A binder for this site on bacterial acylphosphatase has to cover the exposed face and edge of a β-sheet, where small hydrophobic side chains and tyrosines lie among arginines and glutamates. Burying the nonpolar surface takes water away from the charged groups and backbone beside it, and that cost has to be repaid somehow. All the structures and binding effects described here were predicted by computation, and none should be taken as an experimental result.

The target sequence was: MCRLIAIVRGRVQGVGYRMFVLEHAQRLGLTGYVRNLPDGEVEVVAEGREEALQSLLTYLHRGPLGAIVREVETYWSEPTGAFDRFFIAR

The starting design, a 65-residue minibinder, was: QPPLFSEAELAPIMEEIRSALQKNRPINLPGWEKFSDEQSKEVIALMRRGKKEAEAARAASGEPQ

Predicted structure:
């Protein structure tokens, strides 16, 4: 059990990025959330197996059609078990 | 403008980020999901700085990981 905090830079808001992340994180059995940050970045917080988190990172670097992902900053964190699902946060 | 974290809140966060990144271990940040947008930006900035500092320290020492 690990926690990933990812900060995604690029053309990643308004292009379906959060829905893309939601769909893949749910398929991978991850919990946590994705949200837009005020600076135009996207924040992803995900908890689960390390292998599933690495798979999510591959998707984060790609994004949906229409997105341009310039950078995915990654930080590994202690899991808290705070989430029972993966959702788009407010 | 009022501070986004009190010194009592911020000091442990800063030290945990610095220590974890220097030691290449997971950062212990309970309550991350409860931070405001402005608080999250501040902690992200601290993590970015800590990562650069840890990378520079490893490059200077020549230690592989």
């Amino acid at each position: 059990m690990c926690r990933l905090i990812a900060i995604v830079r690029g053309r990643v808001q308004g292009v379906g990025y959060r829905m893309f992340v939601l769909e893949h994180a749910q398929r991978l059995g991850l919990t946590g959330y994705v949200r837009n940050l005020p600076d135009g970045e996207v924040e992803v917080v995900a908890e689960g197996r390390e292998e599933a988190l690495q798979s999510l990172l591959t998707y984060l670097h790609r994004g949906p059609l229409g997105a341009i992902v310039r950078e995915v900053e990654t930080y590994w964190s202690e899991p808290t078990g705070a989430f029972d699902r993966f959702f788009i946060a407010r | 403008q009022p501070p986004l974290f009190s010194e009592a809140e911020l000091a442990p966060i800063m030290e945990e980020i610095r220590s974890a990144l220097q030691k290449n271990r997971p950062i212990n940040l309970p309550g991350w999901e409860k931070f405001s947008d402005e608080q999250s930006k501040e902690v992200i900035a601290l993590m970015r700085r800590g990562k650069k500092e840890a990378e520079a320290a490893r490059a200077a020492s020549g230690e592989p990981q």

In the starting model, a binder loop spanning P26 to E33 ran along the target's edge strand and onto the sheet, while the binder's second helix made its contacts from D37 to K51. Each mutant was built on the current lead and compared with it, beginning with this design.

When K51T was introduced into the binder, predicted binding weakened. The lysine, on the second helix, had hydrogen-bonded to the backbone of target T74 and rested against target Y75. Threonine is probably too short to do either, although the mutant could not be placed reliably on the target.

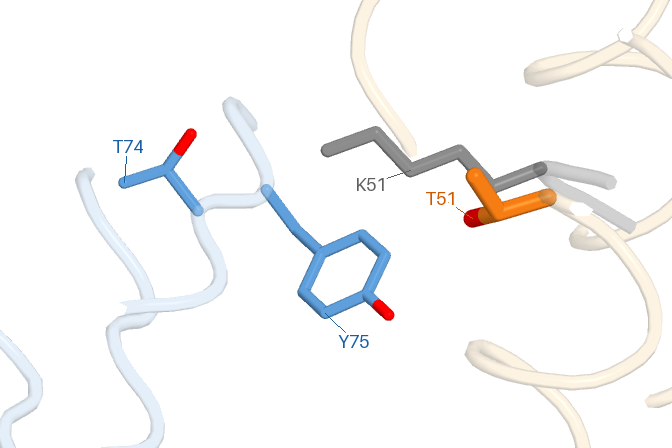
K51T is shown with target T74 and Y75, with the old side chain in gray, the new one in orange and target residues in blue. In every panel, a dashed line is a polar contact in that particular model; a bond that most other predictions lack is treated as absent in the text.

There was reason to expect that K51Y would make binding weaker. Tyrosine could in principle stack on target Y75, but no dependable binding mode emerged. With both a small and a large replacement faring poorly, the likely requirement was lysine's flexible reach to the target backbone.

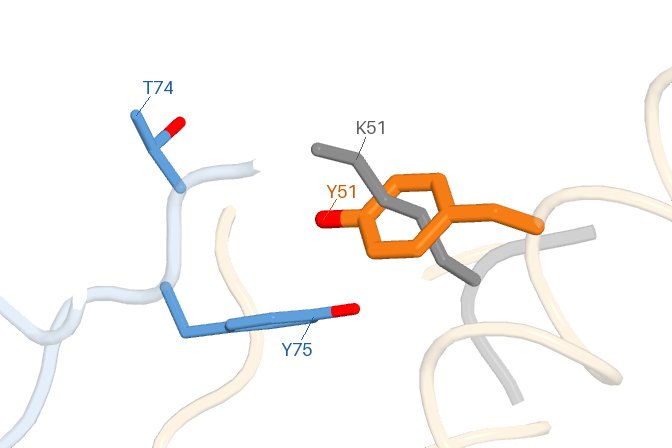
K51Y is shown with target T74 and Y75.

E33L/I44Y gave a worse binder in the prediction. Binder E33, in the loop, had formed a salt bridge with target R3 and leaned on target Y33 and F83, while binder I44, on the helix, covered target I7. Leucine cannot pair with an arginine, and tyrosine needs more room than isoleucine, but this pair alone could not show which mattered.

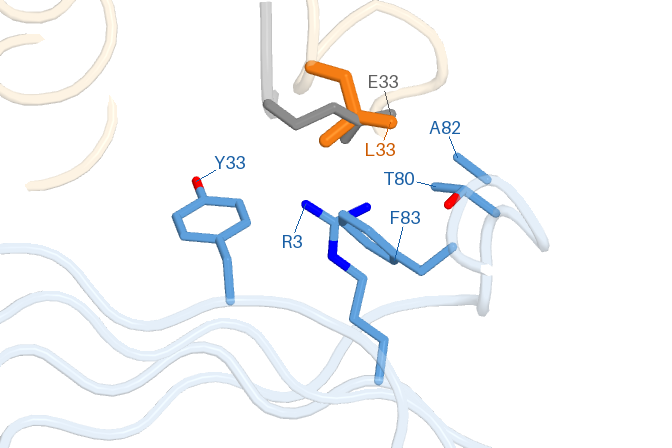
E33L is shown among target R3, Y33, T80, A82 and F83.

For the R48N mutant, computed binding was far weaker than that of the current lead. Binder R48 had reached from the helix to form salt bridges with target E41 and E73. Asparagine is short and neutral, so it presumably left that acidic patch without a partner, and the complex lost its well-defined arrangement.

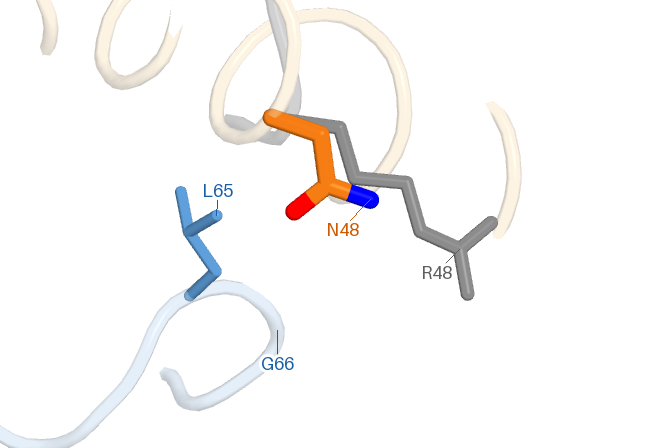
R48N is shown near target L65 and G66, with the old binder superimposed on the new pose.

With L29A/S40Y in the binder, modelled binding weakened. Binder L29 had only grazed target R3 and S77 from the loop, whereas S40, on the helix, hydrogen-bonded to target R35. A bulky ring may have fitted that polar spot badly, or trimming the leucine may have loosened the loop; the structure was too uncertain to decide.

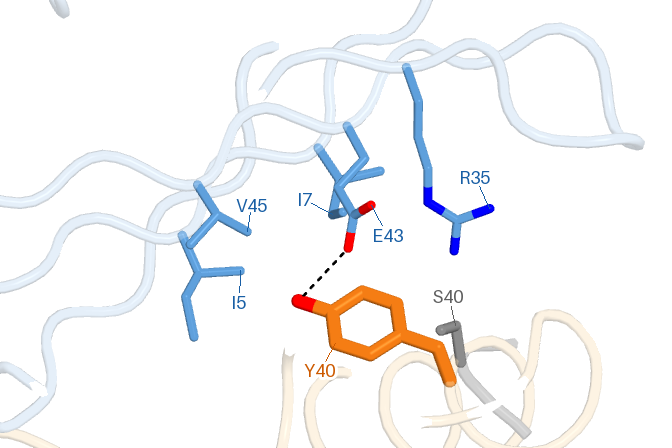
S40Y is shown with target I5, I7, R35, E43 and V45.

E33L on its own was expected to make binding far weaker. This isolated the binder's glutamate and suggested that nonpolar contact with target Y33 and F83 could not replace the salt bridge to target R3. The loss had been smaller when I44Y was also present, but neither mutant gave a structure trustworthy enough to say why.

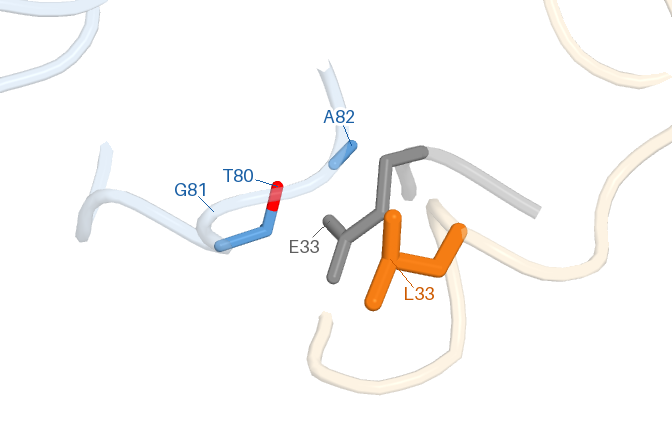
E33L is shown near target T80, G81 and A82, with the old binder laid over the new pose.

E33R/I44L made a poorer predicted binder. In the original arrangement, an arginine at binder position 33 would face target R3, replacing attraction with repulsion. Leucine kept position 44 hydrophobic but changed the shape offered to target I7. The charge reversal seemed the likelier cause, though the two mutations were not separated.

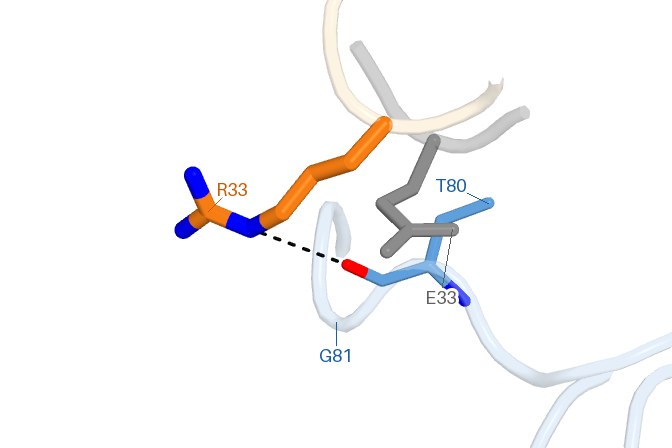
E33R is shown near target T80 and G81, with the old binder superimposed on the new pose.

The L29A/E33M mutant was predicted to bind far more weakly than the current lead. Methionine has roughly the reach of glutamate without the charge, so target R3 again lost its partner. Binder L29 had contributed little direct contact, but a role in shaping the loop could not be excluded.

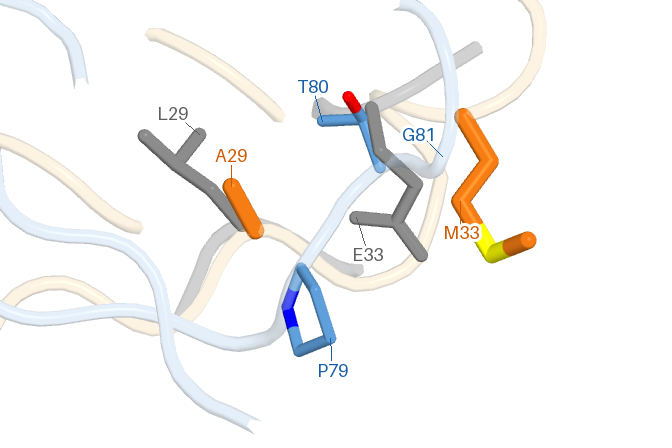
E33M and L29A are shown with target P79, T80 and G81, with the old binder overlaid on the new pose.

When I27S/W32V was introduced, computed binding fell sharply. The backbone of binder I27 had paired with those of target W76 and E78, and binder W32 had lain against target I5 and E43, hydrogen-bonding to target Y33 and E43. Valine offers neither the ring nor its hydrogen-bond donor. Serine retains the backbone groups but may hold them in place less well, so either mutation could have contributed.

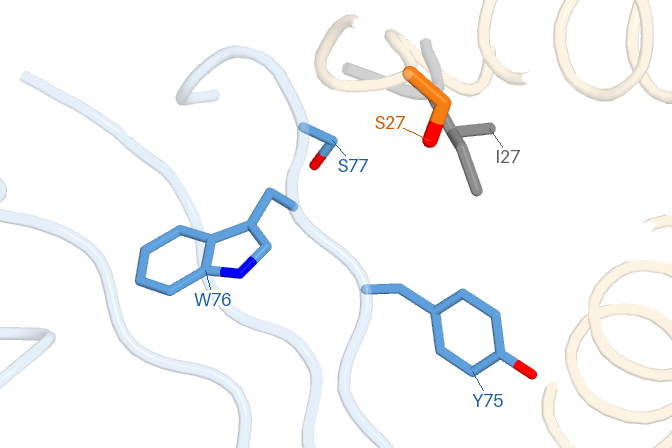
I27S is shown beside target Y75, W76 and S77.

There was reason to expect M47W to make binding much weaker. Binder M47, on the helix, had settled against the ring of target Y75. Methionine can mould itself to an aromatic face, whereas a rigid indole was probably too large for the space. No convincing complex was available to check this.

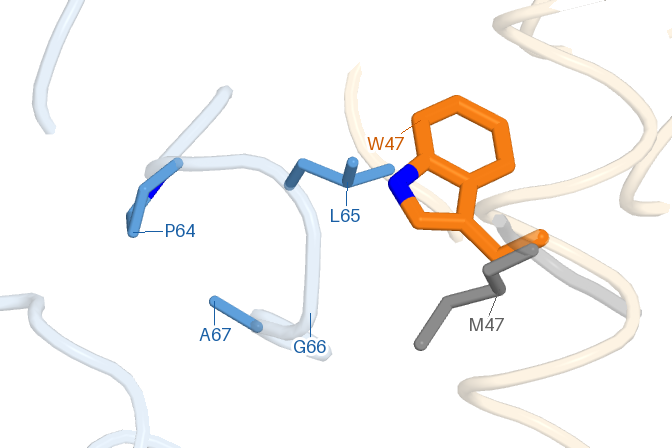
M47W is shown near target P64, L65, G66 and A67, with the old binder superimposed on the new pose.

D37Y/K41N came out as a worse binder in the model. Early in the second helix, binder D37 had formed salt bridges with target R35 and R90 and touched target P38, while binder K41 paired with target D39. Removing both charges plausibly loosened this end of the helix, with the share of each unknown.

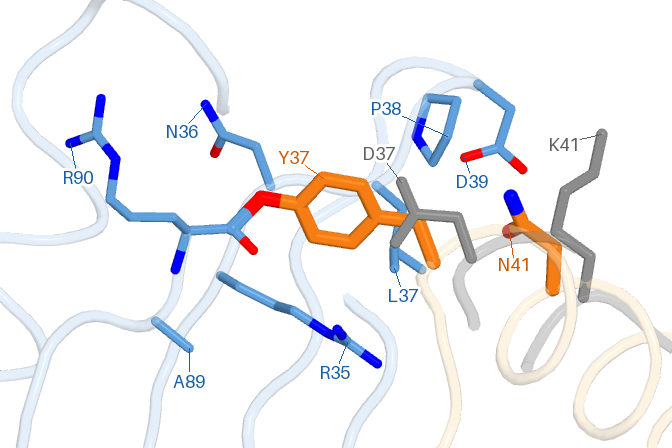
D37Y and K41N are shown with target residues including R35, P38, D39 and R90.

For P26V/E33F, predicted binding was weaker than that of the current lead, which was still the starting design. Binder P26 had nestled against target S77 and E78, and valine would give up its backbone rigidity. Phenylalanine, like every other replacement at binder position 33, could not form the salt bridge to target R3, which offered a common explanation for those losses.

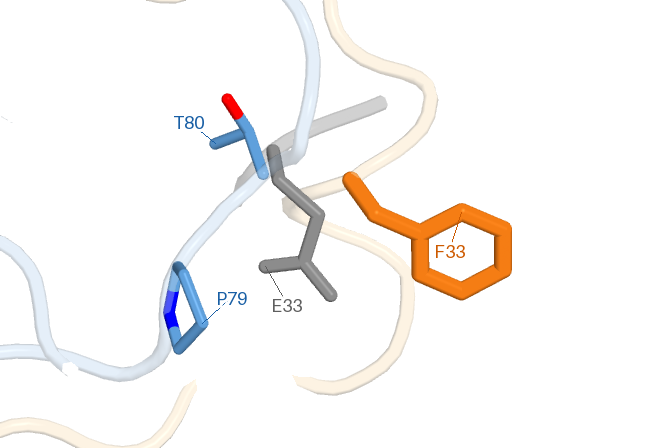
E33F is shown near target P79 and T80, with the old binder laid over the new pose.

When N28D/S40R was introduced, predicted binding improved, and this mutant became the current lead. Binder residue 28 lay against target E78 before and after. At binder position 40, the serine's hydrogen bond to target R35 gave way to a salt bridge with target E43, at the price of a positive charge close to R35. Elsewhere, binder R48 gained a backbone hydrogen bond with target Y75, while packing was lost between binder W32 and target E43 and between binder K41 and target D39. The new salt bridge was a plausible source of the gain, but S40R was never tried alone.

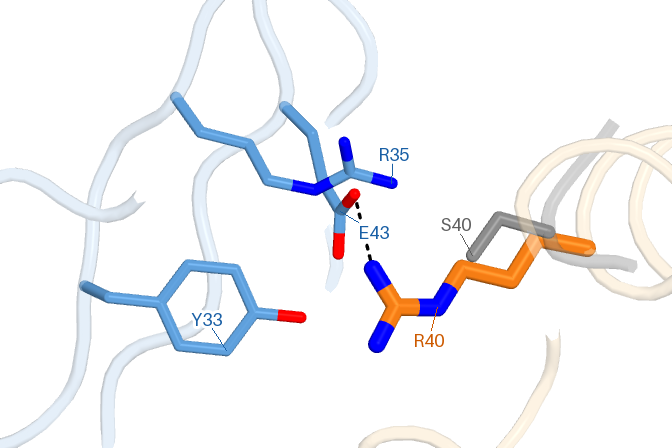
S40R is shown with target Y33, R35 and E43.

D37E/M47Y was expected to make binding far weaker. Glutamate preserved the binder's charge opposite target R35 but lengthened the side chain, and tyrosine put a rigid ring where methionine had met target Y75. The result echoed M47W, though without a reliable structure the longer acid could not be ruled out as a cause.

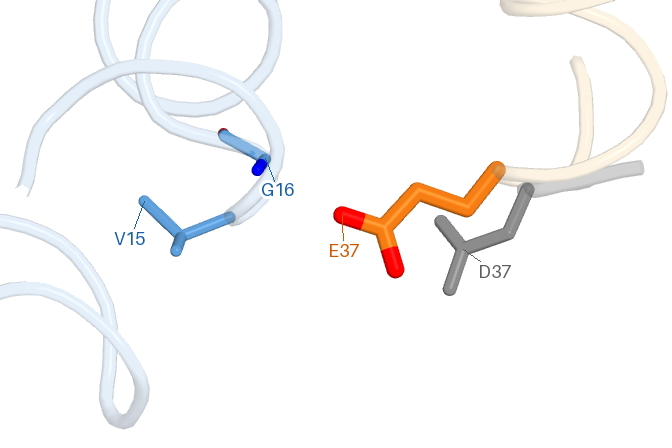
D37E is shown near target V15 and G16, with the old binder overlaid on the new pose.

P26Y/M47L gave a much worse predicted binder. It replaced the compact proline beside target S77 and E78 with a large ring, and the methionine on target Y75 with a shorter, branched chain. Every mutant touching either binder position had lost ground, which hinted that shape mattered there as well as hydrophobicity.

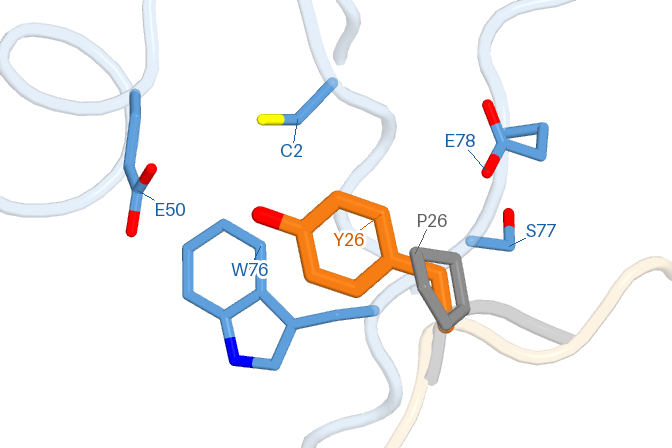
P26Y is shown with target C2, E50, W76, S77 and E78.

The W32Y mutant was computed to bind far more strongly than the current lead, and took its place. Tyrosine kept the tryptophan's contact with target I5 and its hydrogen bond to target E43, and it also reached target V45. Binder R48 lost its backbone hydrogen bond with target Y75, evidently an affordable cost. The smaller ring probably sat better on the sheet's hydrophobic patch while still satisfying the neighbouring carboxylate.

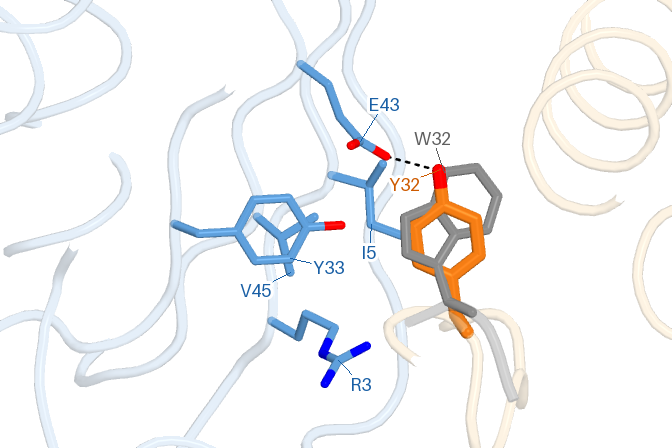
W32Y is shown among target R3, I5, Y33, E43 and V45.

With D37K/R48Y introduced, modelled binding weakened. Binder K37 lost the aspartate's salt bridge to target R35 and merely brushed target R90. Binder Y48 still lay against target E73 and made a backbone hydrogen bond with target Y75, but the salt bridges to target E41 and E73 were gone, as was a hydrogen bond from binder R40 to target Y33. New packing of binder I27 on target Y75 and a salt bridge from binder K41 to target D39 apparently did not make up the difference.

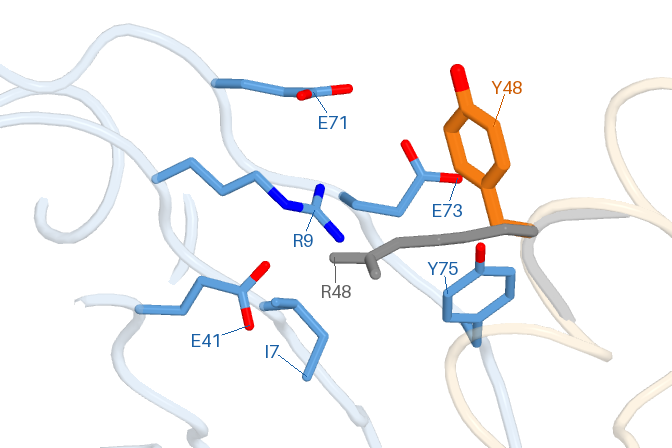
R48Y is shown with target I7, R9, E41, E71, E73 and Y75.

There was reason to expect that P26N/R40W would make binding far weaker. Binder R40 had hydrogen-bonded to target Y33 and formed a salt bridge with target E43, a charge pairing that tryptophan cannot supply. Asparagine may also have slackened the loop beside target S77 and E78. The mutant's position on the target was uncertain, so both explanations remained inferences.

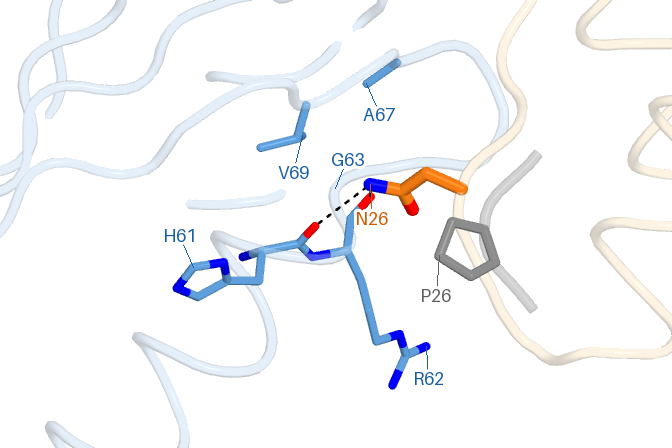
P26N is shown near target H61, R62, G63, A67 and V69, with the old binder superimposed on the new pose.

D28N/E42Q gave a better predicted binder and was carried forward. Binder residue 28 returned to asparagine and still lay against target E78, while residue 42, on the second helix, had no persistent target contact in either form. The contacts therefore did not explain the gain. Removing a negative charge beside E78 may have helped, as may the change in the binder's overall charge.

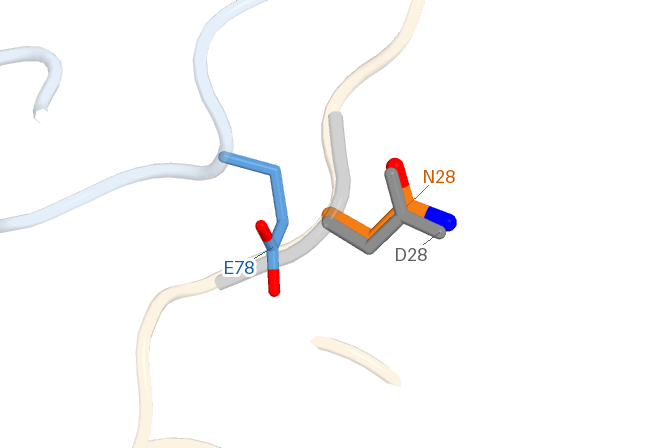
D28N is shown beside target E78.

This last mutant was the best design overall. It differed from the start by W32Y/S40R/E42Q, had a confidently modelled interface, and was predicted to bind far better.

Its sequence was: QPPLFSEAELAPIMEEIRSALQKNRPINLPGYEKFSDEQRKQVIALMRRGKKEAEAARAASGEPQ

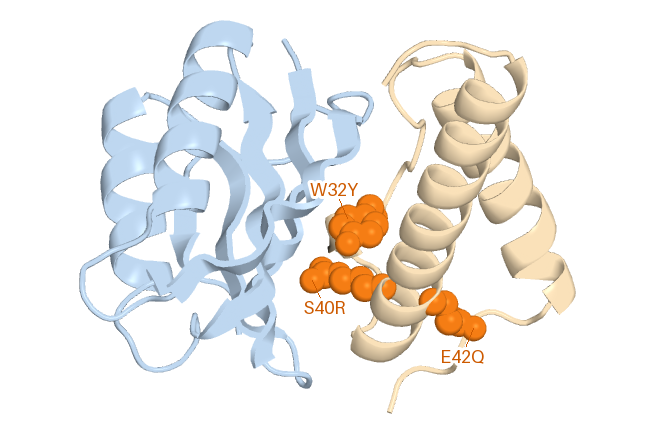
The whole final complex is shown with the target in pale blue, the binder in pale orange and the side chains that differ from the start as orange spheres.

Taken together, the predictions favored a binder that paired its backbone with the sheet's edge, covered the nonpolar patch with moderately sized side chains, and matched the surrounding charges. In the binder's loop, that meant the I27 backbone against target W76 and E78, flanked by proline at 26 and, more tentatively, a neutral amide at 28. It also meant tyrosine at 32, over target I5 and V45 and bonded to E43, and glutamate at 33 facing target R3.

Along the binder's helix, the favored set was aspartate at 37 for target R35, arginine at 40 for target E43 and Y33, isoleucine at 44 on target I7, methionine at 47 on target Y75, arginine at 48 for target E41 and E73, and lysine at 51 for the backbone of target T74. Single mutations supported the choices at 32, 33, 47, 48 and 51, while the rest depended on paired mutations and contacts. The predictions argued most clearly against removing the charges at 33, 48 or 51 and against a bulky ring at 47, and less firmly against aromatic residues at 40 or replacing the proline at 26.